The surface that the antibody covered on its target, a MafI family immunity protein from Bacteroidota, combined a largely hydrophobic helical face with neighbouring loops, one of them rich in polar and acidic residues. All structures and outcomes described here were computed, and none was tested by experiment.

The target sequence was: MINEILTLDDVKQFAKELISEGLSFHPDDDFHDYVNLETKEPTYSEEEAGLRNKLMDKCFEICEQEDVDIYTLMMEEFLLETGLNKIIPLPSNE

The starting antibody Fv was: VH: QVQLQESGPGLVKPSQTLSLTCSFSGFSLSTSGMGVGWIRQPSGKGLEWLAHIWWDDRKKYNPSLKSRLTISKDTSKNQVSLKITSVTAADTAVYFCAHLRQPLPYLDYWGQGTLVTVSS VL: DIQMTQSTSSLSASVGDRVTITCRASQSVSDFLNWYQQKPGKAVKLLIYYADYLQSGVPSRFSGSGSGTDYTLTISSLQQEDFATYFCQQSYRLTFTFGQGTKLEIK

The predicted pose of the binder on its target:
């Protein structure tokens, strides 16, 4: 897991790592709320969820500094990394 | 073909708990990206989103109602349930369930709705 | 909390007219804006998603436009079956909100 968010490339890398963990996520999500479907237990420990919430907060800060809409960026990264952009129409420029 | 149908009690007394069930077909909540939402409409009024649940059990509630709402799913039965506690006349509405999909969570297929009346 | 405002609650038009329905958000929703049609006794129908994408099976006379805070649903040539109430809805946040609705009546 990336441990710092300093650039837009880091924001995109964080999204890719979340997708690799099998997540379909939204920037408004609280990582304490994720549940493993098989075990019915939280996906993340208190520490792991807290870390991911803090990293997402940093993503908001970086996106604001770069004048980038985080909701659009995260949606686009999800579609690209999952290949769903081939099934669900994706705006090419936001 | 995606289809959804709501079922509920029709009539509920004030202060009781309203329980609703959405039964659906044409998709499964075992499939990544799938979700079900609840929306209500008081007579002659607009639409109010209540809650939704995703295939991975993540939930989101309308903040003004959050303390009274509980959403849950039964993936094997293709059902989603909503409970609303401590109902009043203000909870009288037609209740809809609808399908949504990430990452563009629009409500693409809706049930026909079920009327719930809160009356003494 | 993002407020969606449809300033016109009711609108009358004739078959063949071009009809425009507007929706304003209290903050930018960055094209995460959807349009729905509700007819009495029928399930609500999605028309437009992500501001200007037409849902499958929706007639091409329906279109969406706008950006930021201001969005528009247009019916290029009104038909008899278009008598309905139209709602905008933002999906920018996971806490969805709807406009109050615009009832379209055929003269």
């Amino acid at each position: 897991m990336i441990n710092e968010i300093l650039t837009l490339d880091d924001v995109k890398q964080f999204a890719k790592e979340l997708i690799s963990e099998g997540l379909s996520f939204h920037p408004d999500d609280d990582f304490h709320d994720y549940v493993n479907l098989e075990t019915k237990e939280p996906t993340y420990s208190e520490e792991e969820a807290g870390l991911r919430n803090k990293l997402m907060d940093k993503c908001f800060e970086i996106c604001e500094q770069e004048d980038v809409d985080i909701y659009t960026l995260m949606m686009e990264e999800f579609l690209l990394e999952t290949g769903l952009n081939k099934i669900i129409p994706l705006p090419s420029n936001e | 073909q995606v289809q959804l149908q709501e079922s509920g009690p029709g009539l509920v007394k004030p202060s009781q708990t309203l329980s609703l069930t959405c039964s659906f077909s044409g998709f499964s909540l075992s499939t990544s990206g799938m979700g079900v939402g609840w929306i209500r409409q008081p007579s002659g009024k607009g639409l109010e989103w209540l809650a939704h649940i995703w295939w991975d059990d993540r939930k989101k509630y309308n903040p003004s109602l959050k303390s009274r709402l509980t959403i849950s799913k039964d993936t094997s039965k293709n059902q989603v349930s909503l409970k609303i506690t401590s109902v009043t006349a203000a909870d009288t509405a037609v209740y809809f369930c609808a399908h949504l999909r990430q990452p563009l969570p629009y409500l693409d297929y809706w049930g026909q709705g079920t009327l719930v009346t809160v009356s003494s | 909390d993002i407020q969606m405002t449809q300033s016109t609650s009711s609108l009358s038009a004739s078959v063949g007219d071009r009809v425009t329905i507007t929706c304003r958000a209290s903050q930018s929703v960055s094209d995460f804006l959807n349009w729905y049609q509700q007819k009495p006794g029928k399930a609500v129908k999605l028309l437009i998603y992500y501001a200007d994408y037409l849902q499958s099976g929706v007639p091409s006379r329906f279109s969406g436009s706008g950006s930021g805070t201001d969005y528009t649903l247009t019916i290029s040539s009104l038909q008899q079956e278009d008598f309905a109430t139209y709602f905008c809805q933002q999906s920018y946040r996971l806490t969805f909100t709807f406009g109050q609705g615009t009832k379209l009546e055929i003269k």

Residues are numbered sequentially along each chain, not by an antibody convention. Each round applied one or more swaps to the parent, the best design so far, and swaps were carried forward only if the variant improved on it.

## Round 1

Swapping heavy-chain proline 103 to leucine and light-chain leucine 94 to isoleucine left predicted binding about the same. In CDR-H3, leucine kept target Phe78 and Leu79 but traded Met75 for Leu84. In CDR-L3, isoleucine stayed against target His26 and added packing and a backbone hydrogen bond with Asp28, against which light-chain Arg93 stopped packing. Gains and losses may have cancelled.

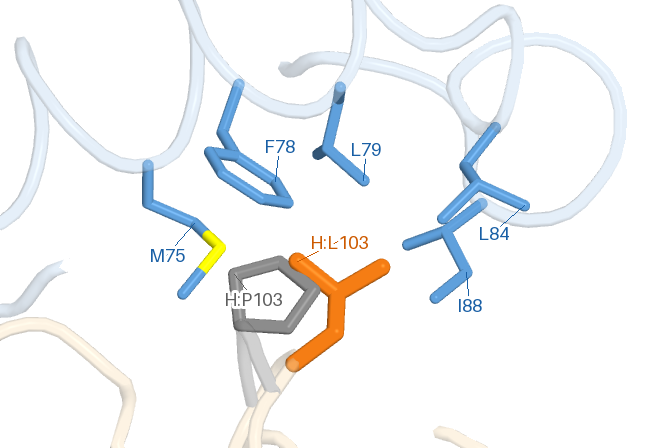
Heavy-chain proline 103 (gray) to leucine (orange), with target Met75, Phe78, Leu79 and Leu84 (blue). Throughout, dashed lines are the polar contacts of just the one model drawn; a bond that most other predictions lack is treated as absent in the text.

## Round 2

With heavy-chain glutamine 102 to tryptophan and light-chain aspartate 52 to lysine, predicted affinity rose, and both swaps were kept. The CDR-H3 glutamine had engaged only target Ser24, whereas the broad indole lay against Ser24, Phe25, His26 and Phe78. Heavy-chain Asp56 and Arg58 gained hydrogen bonds to target Ser24, and heavy-chain Lys60 a salt bridge to target Asp29, although some contacts elsewhere lapsed. Light-chain position 52 made no lasting contact either way, so tryptophan was the likelier, though unproven, cause.

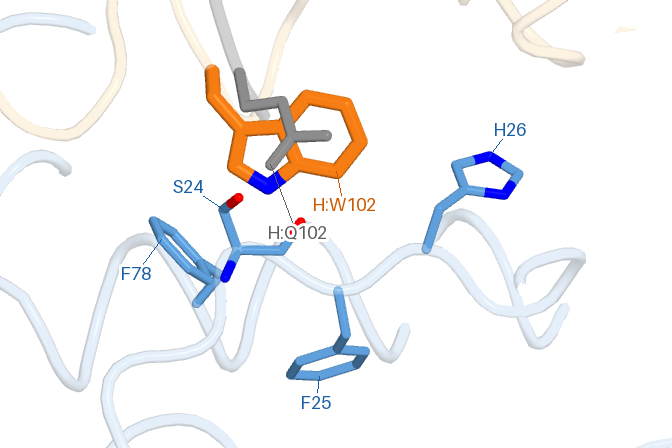
Heavy-chain glutamine 102 to tryptophan, with target Ser24, Phe25, His26 and Phe78.

## Round 3

Heavy-chain tryptophan 102 to isoleucine, paired with light-chain phenylalanine 32 to leucine, made predicted binding far weaker. The CDR-L1 phenylalanine had covered Tyr71, Thr72 and Met75 on the target helix. The variant could not be placed reliably, perhaps because smaller aliphatic side chains could not fill the space the rings had occupied.

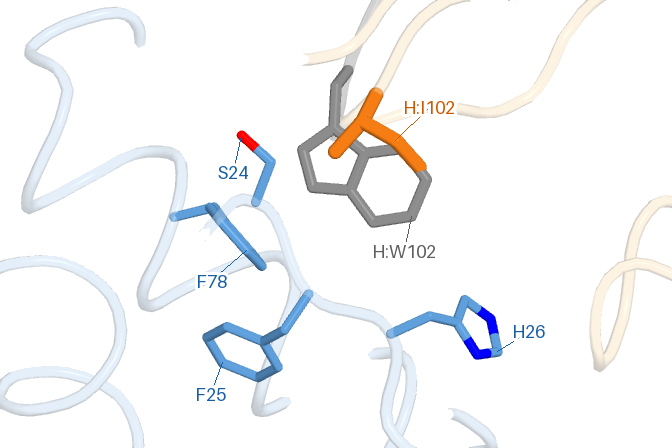
Heavy-chain tryptophan 102 to isoleucine, with target Ser24, Phe25, His26 and Phe78.

## Round 4

This round combined heavy-chain tryptophan 102 to glutamine and tyrosine 106 to asparagine with light-chain lysine 52 to aspartate and tyrosine 53 to asparagine. Predicted affinity fell. Glutamine offered only a hydrogen bond to target Ser24 in place of the indole's packing, and the polar contacts gained in round 2 disappeared. In CDR-L2, asparagine lost the tyrosine's contact with target Pro89.

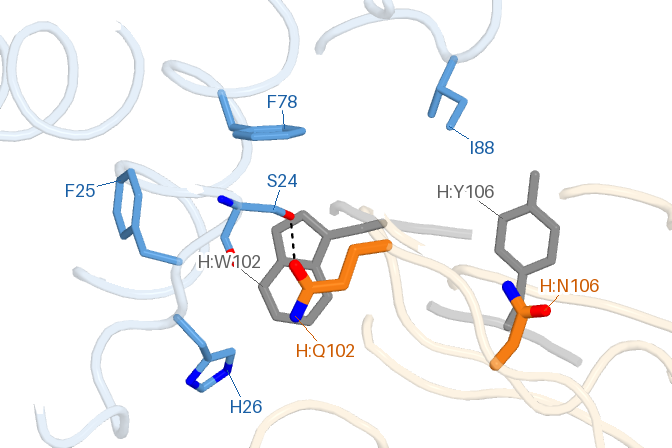
Heavy-chain tryptophan 102 to glutamine and tyrosine 106 to asparagine, with target Ser24, His26, Phe78 and Ile88.

## Round 5

Swapping heavy-chain tryptophan 102 to proline and light-chain tyrosine 53 to asparagine was expected to reduce affinity. Proline only grazed target Ser24 and Ile88, and asparagine only brushed Pro89. The polar contacts from round 2 vanished again, and renewed packing on target Met75 and Asp28 apparently did not compensate.

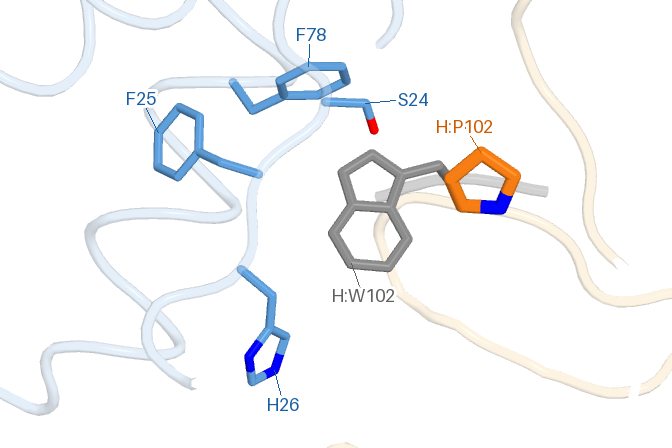
Heavy-chain tryptophan 102 to proline, with target Ser24, Phe25, His26 and Phe78.

## Round 6

After heavy-chain lysine 60 to arginine and tryptophan 102 to glycine, predicted binding was weaker. The CDR-H2 arginine preserved the salt bridge to target Asp29 and also reached Asp28, but glycine held nothing on the target. The missing indole was therefore the more plausible cause.

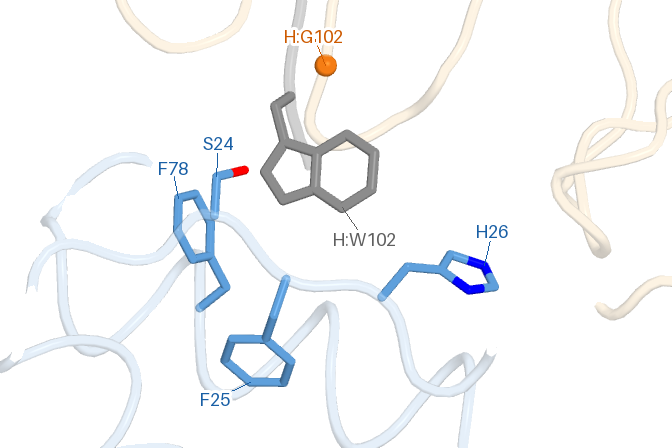
Heavy-chain tryptophan 102 to glycine, with target Ser24, Phe25, His26 and Phe78.

## Round 7

Heavy-chain tryptophan 54 to glutamine, alone, strengthened predicted binding and entered the parent. This CDR-H2 tryptophan had made no persistent contact, whereas glutamine hydrogen-bonded to target Ser24. Heavy-chain Trp55 now reached target Phe78, and heavy-chain Asp56 engaged target Leu23 and the Ser24 backbone, while heavy-chain Arg58 released that serine. A slimmer, polar side chain may have let the loop settle more closely.

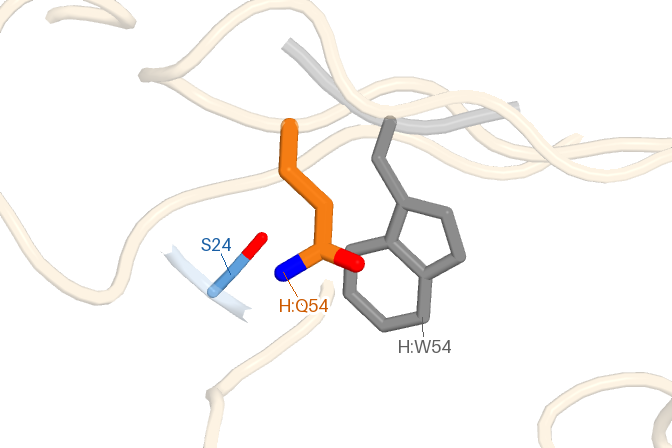
Heavy-chain tryptophan 54 to glutamine, with target Ser24.

## Round 8

Changing heavy-chain aspartate 56 to asparagine lowered predicted affinity. The amide still hydrogen-bonded to target Ser24 but lost the bond to its backbone and the packing against Leu23 and Ser24. The salt bridge from heavy-chain Lys60 to target Asp29 also went. Since the two side chains are similar in size, the carboxylate's charge or acceptor oxygens probably mattered.

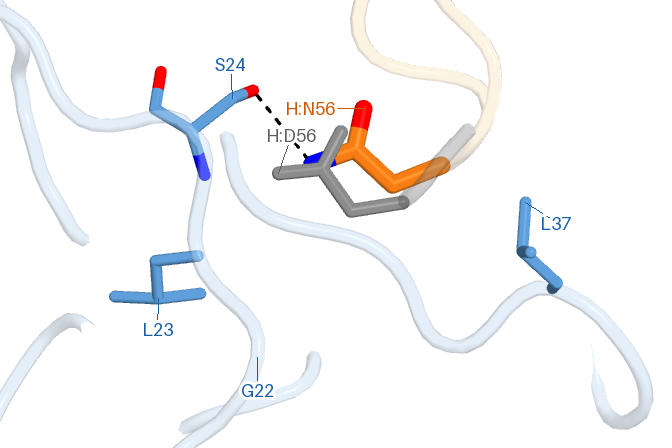
Heavy-chain aspartate 56 to asparagine, with target Gly22, Leu23, Ser24 and Leu37.

## Round 9

Light-chain leucine 94 to tyrosine gave weaker predicted binding. Both side chains rested against target His26, but hydrogen bonds were lost from light-chain Ser30 to target Asp69 and from the light-chain Tyr92 backbone to target His26. The larger ring may have disturbed its neighbours in this parent.

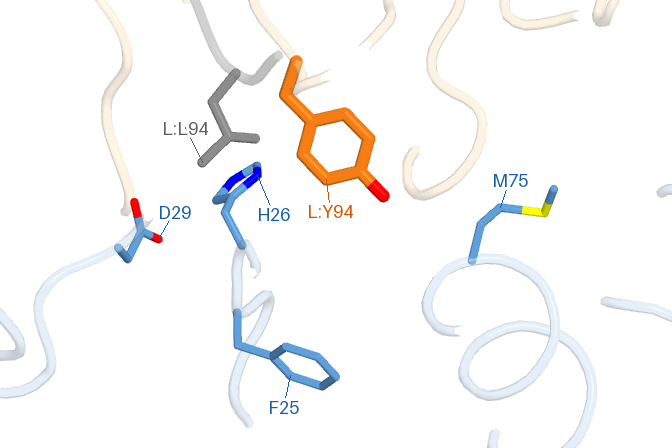
Light-chain leucine 94 to tyrosine, with target Phe25, His26, Asp29 and Met75.

## Round 10

Heavy-chain arginine 58 to methionine and arginine 101 to glutamine came with light-chain tyrosine 53 to threonine and leucine 94 to tyrosine. Together they were expected to enhance affinity, and all were carried forward.

In CDR-H2, methionine gave up the salt bridge to target Asp29 but stayed against Tyr34. In CDR-H3, glutamine packed against target Ile88, which arginine had only skimmed. Both new light-chain residues touched the target less than their predecessors, yet light-chain Tyr49 gained target Ile88 and Leu90, and heavy-chain Trp55 hydrogen-bonded to the target Gly22 backbone. Better coverage of the hydrophobic loop may have helped, but no single swap could be credited.

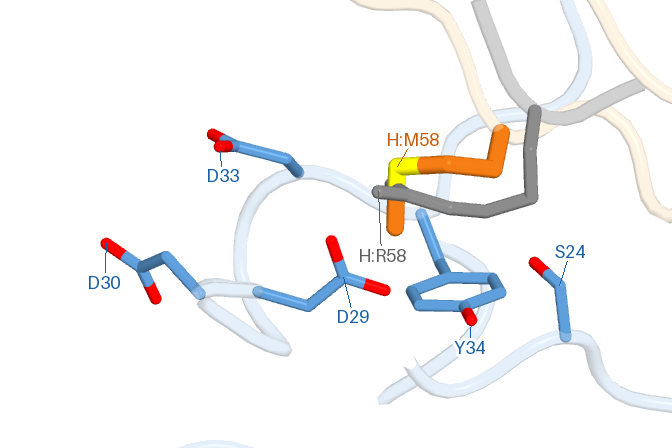
Heavy-chain arginine 58 to methionine, with target Ser24, Asp29 and Tyr34.

## Round 11

When heavy-chain glutamine 54 to phenylalanine, aspartate 56 to asparagine and glutamine 101 to alanine joined light-chain threonine 53 to tyrosine, predicted affinity fell sharply. No dependable complex emerged. The swaps removed side chains that had held target Leu23, Ser24 and Ile88, although their separate costs were unknown.

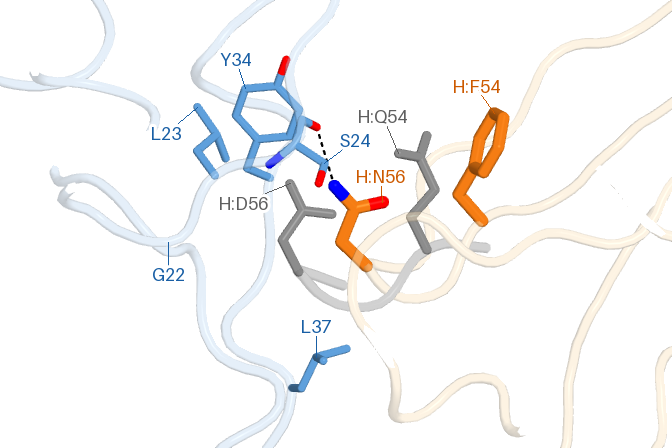
Heavy-chain aspartate 56 to asparagine and glutamine 54 to phenylalanine, with target Gly22, Leu23, Ser24 and Tyr34.

## Round 12

The single swap of heavy-chain aspartate 56 to serine left predicted binding far weaker. The antibody's placement became uncertain. Serine, shorter and uncharged, presumably could not reproduce the aspartate's hold on both the side chain and backbone of target Ser24.

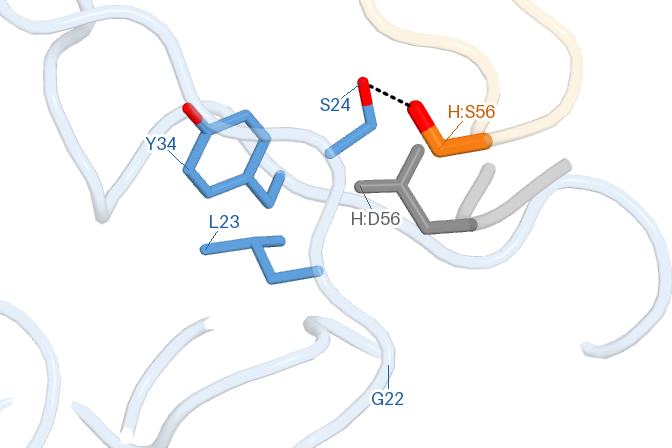
Heavy-chain aspartate 56 to serine, with target Gly22, Leu23, Ser24 and Tyr34.

## Round 13

Heavy-chain methionine 58 to arginine and tryptophan 102 to proline, with light-chain threonine 53 to asparagine and phenylalanine 96 to serine, were expected to reduce affinity greatly. Arginine recovered polar contacts with target Ser24, Asp29 and Tyr34, but proline abandoned His26 and Phe78. Heavy-chain Trp55 and Asp56 also lost their bonds to the target backbone. Light-chain position 96 had no stable target contact, so any effect there was probably indirect.

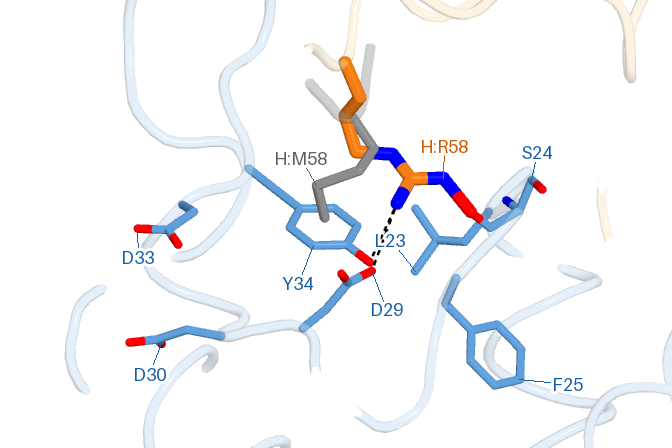
Heavy-chain methionine 58 to arginine, with target Ser24, Asp29 and Tyr34.

## Round 14

With light-chain tyrosine 50 to valine, predicted affinity dropped steeply. The CDR-L2 ring had spanned target Met75 and Leu90, whereas valine met only Pro91. Heavy-chain Leu104 and light-chain Tyr49 also lost target Leu90. Despite new contacts nearby, a small branched side chain seemed unable to bridge helix and loop.

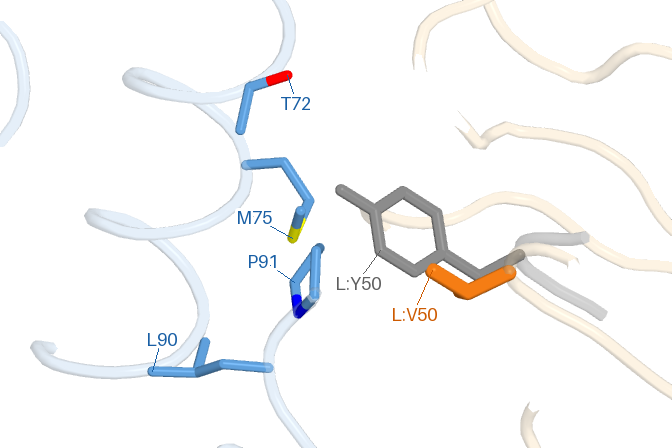
Light-chain tyrosine 50 to valine, with target Thr72, Met75, Leu90 and Pro91.

## Round 15

The swaps were heavy-chain aspartate 56 to asparagine, methionine 58 to arginine and tyrosine 106 to proline, plus light-chain threonine 53 to asparagine. Predicted binding was much weaker, with no trustworthy arrangement to inspect. Losing the carboxylate at target Ser24 probably contributed, and proline may have distorted CDR-H3.

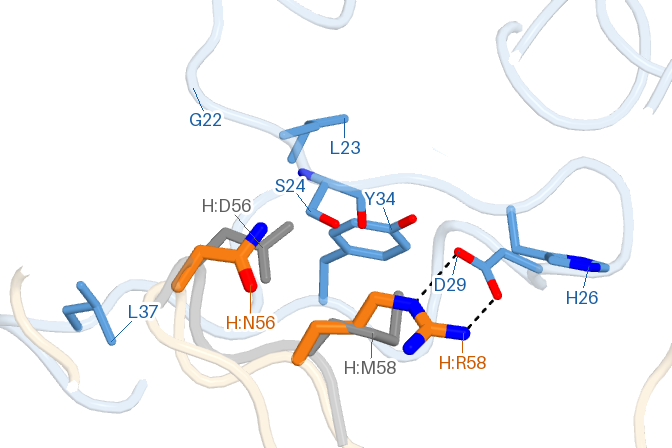
Heavy-chain aspartate 56 to asparagine and methionine 58 to arginine, with target Leu23, Ser24, Asp29 and Tyr34.

## Round 16

Combining heavy-chain serine 32 to threonine, aspartate 57 to leucine and tyrosine 106 to arginine with light-chain arginine 93 to aspartate brought a large fall in predicted affinity. The heavy-chain positions had been peripheral, but the CDR-L3 arginine had formed a salt bridge with target Asp28 and a hydrogen bond with Tyr71. Charge repulsion was a plausible cause, though the modelled complex was too uncertain to show it.

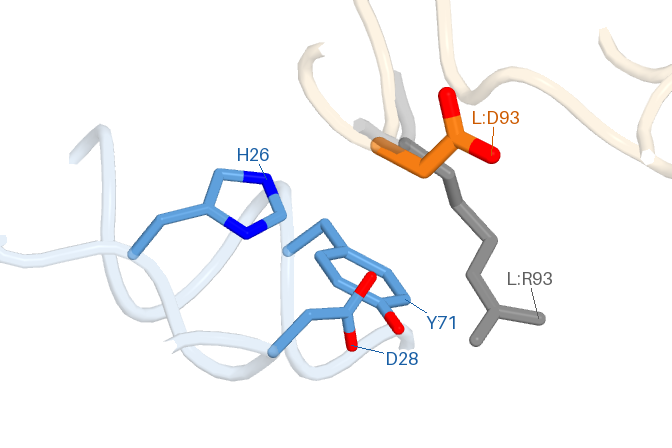
Light-chain arginine 93 to aspartate, with target His26, Asp28 and Tyr71.

## Round 17

Heavy-chain aspartate 56 to asparagine, tried alone on the current parent, weakened predicted binding severely. The antibody shifted, and asparagine left target Leu23 and Ser24 for glancing contact with His26 and Asp29. Heavy-chain Trp55 lost target Gly22 and Phe78, and heavy-chain Gln101 lost target Ile88, suggesting that the aspartate helped align the whole interface.

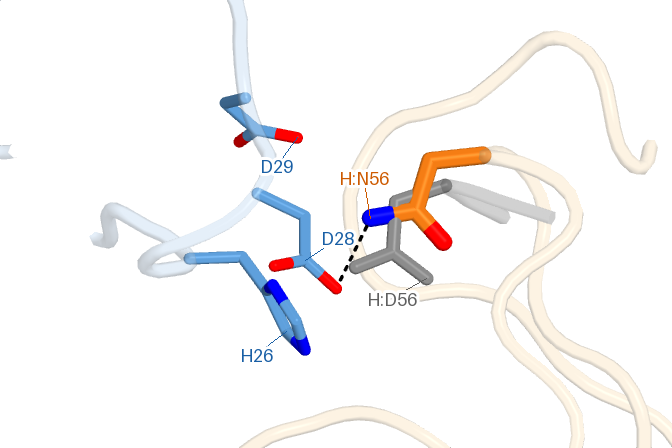
Heavy-chain aspartate 56 to asparagine, with the old binder laid onto the new pose beside target His26, Asp28 and Asp29.

## Round 18

After light-chain tyrosine 50 to phenylalanine, predicted affinity was essentially unchanged, and the parent stood. Phenylalanine covered target Met75 and Leu90 as tyrosine had. Set beside the valine result, this implied that the ring mattered and the hydroxyl was dispensable.

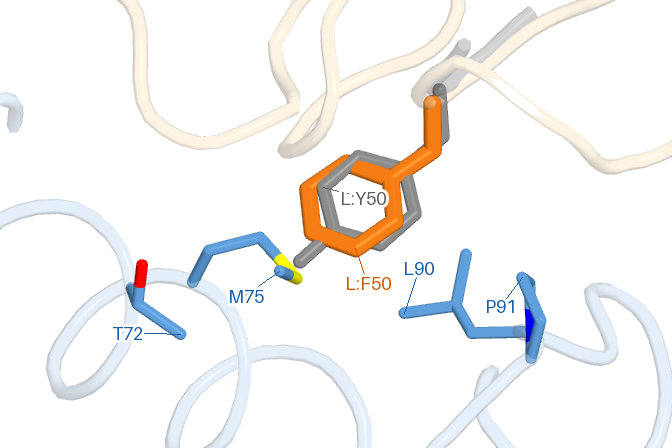
Light-chain tyrosine 50 to phenylalanine, with target Thr72, Met75, Leu90 and Pro91.

## The resulting design

The best design arose in round 10 and retained the swaps of rounds 2 and 7. Its interface was modelled confidently, and its predicted binding was far stronger than at the start.

Its sequence was: VH: QVQLQESGPGLVKPSQTLSLTCSFSGFSLSTSGMGVGWIRQPSGKGLEWLAHIQWDDMKKYNPSLKSRLTISKDTSKNQVSLKITSVTAADTAVYFCAHLQWPLPYLDYWGQGTLVTVSS VL: DIQMTQSTSSLSASVGDRVTITCRASQSVSDFLNWYQQKPGKAVKLLIYYAKTLQSGVPSRFSGSGSGTDYTLTISSLQQEDFATYFCQQSYRYTFTFGQGTKLEIK

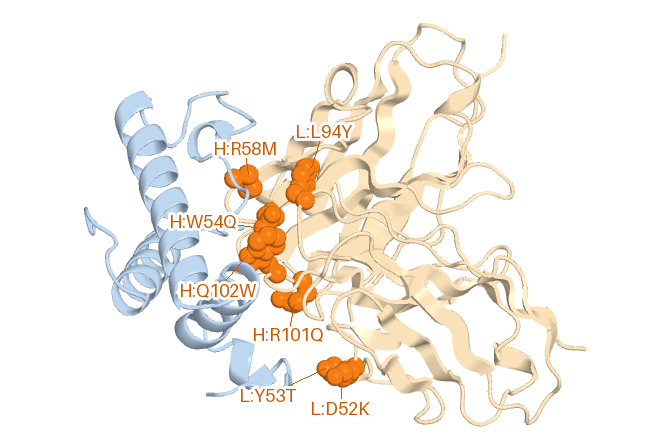
The final complex, with the target pale blue, the binder pale orange and side chains that differ from the start as orange spheres.

At the target's polar loop, the predictions favored heavy-chain Asp56 against target Leu23 and Ser24, with glutamine rather than tryptophan at heavy-chain position 54. Positive side chains at heavy-chain 60 and light-chain 93 complemented target Asp29 and Asp28, respectively.

Elsewhere they favored aromatic rings joining the target's loops to its helix: heavy-chain Trp102 across target Ser24, His26 and Phe78, and tyrosine or phenylalanine at light-chain 50 across target Met75 and Leu90. Heavy-chain Trp55 and Pro103 and light-chain Phe32 and Tyr92 completed the cover of the helix, while heavy-chain Gln101 and Leu104 and light-chain Tyr49 met the loop around target Ile88.

The predictions argued most directly against asparagine or serine at heavy-chain 56 and valine at light-chain 50. Shrinking heavy-chain Trp102 or light-chain Phe32, or reversing the charge of light-chain Arg93, also appeared best avoided, although those swaps were only ever tried alongside others.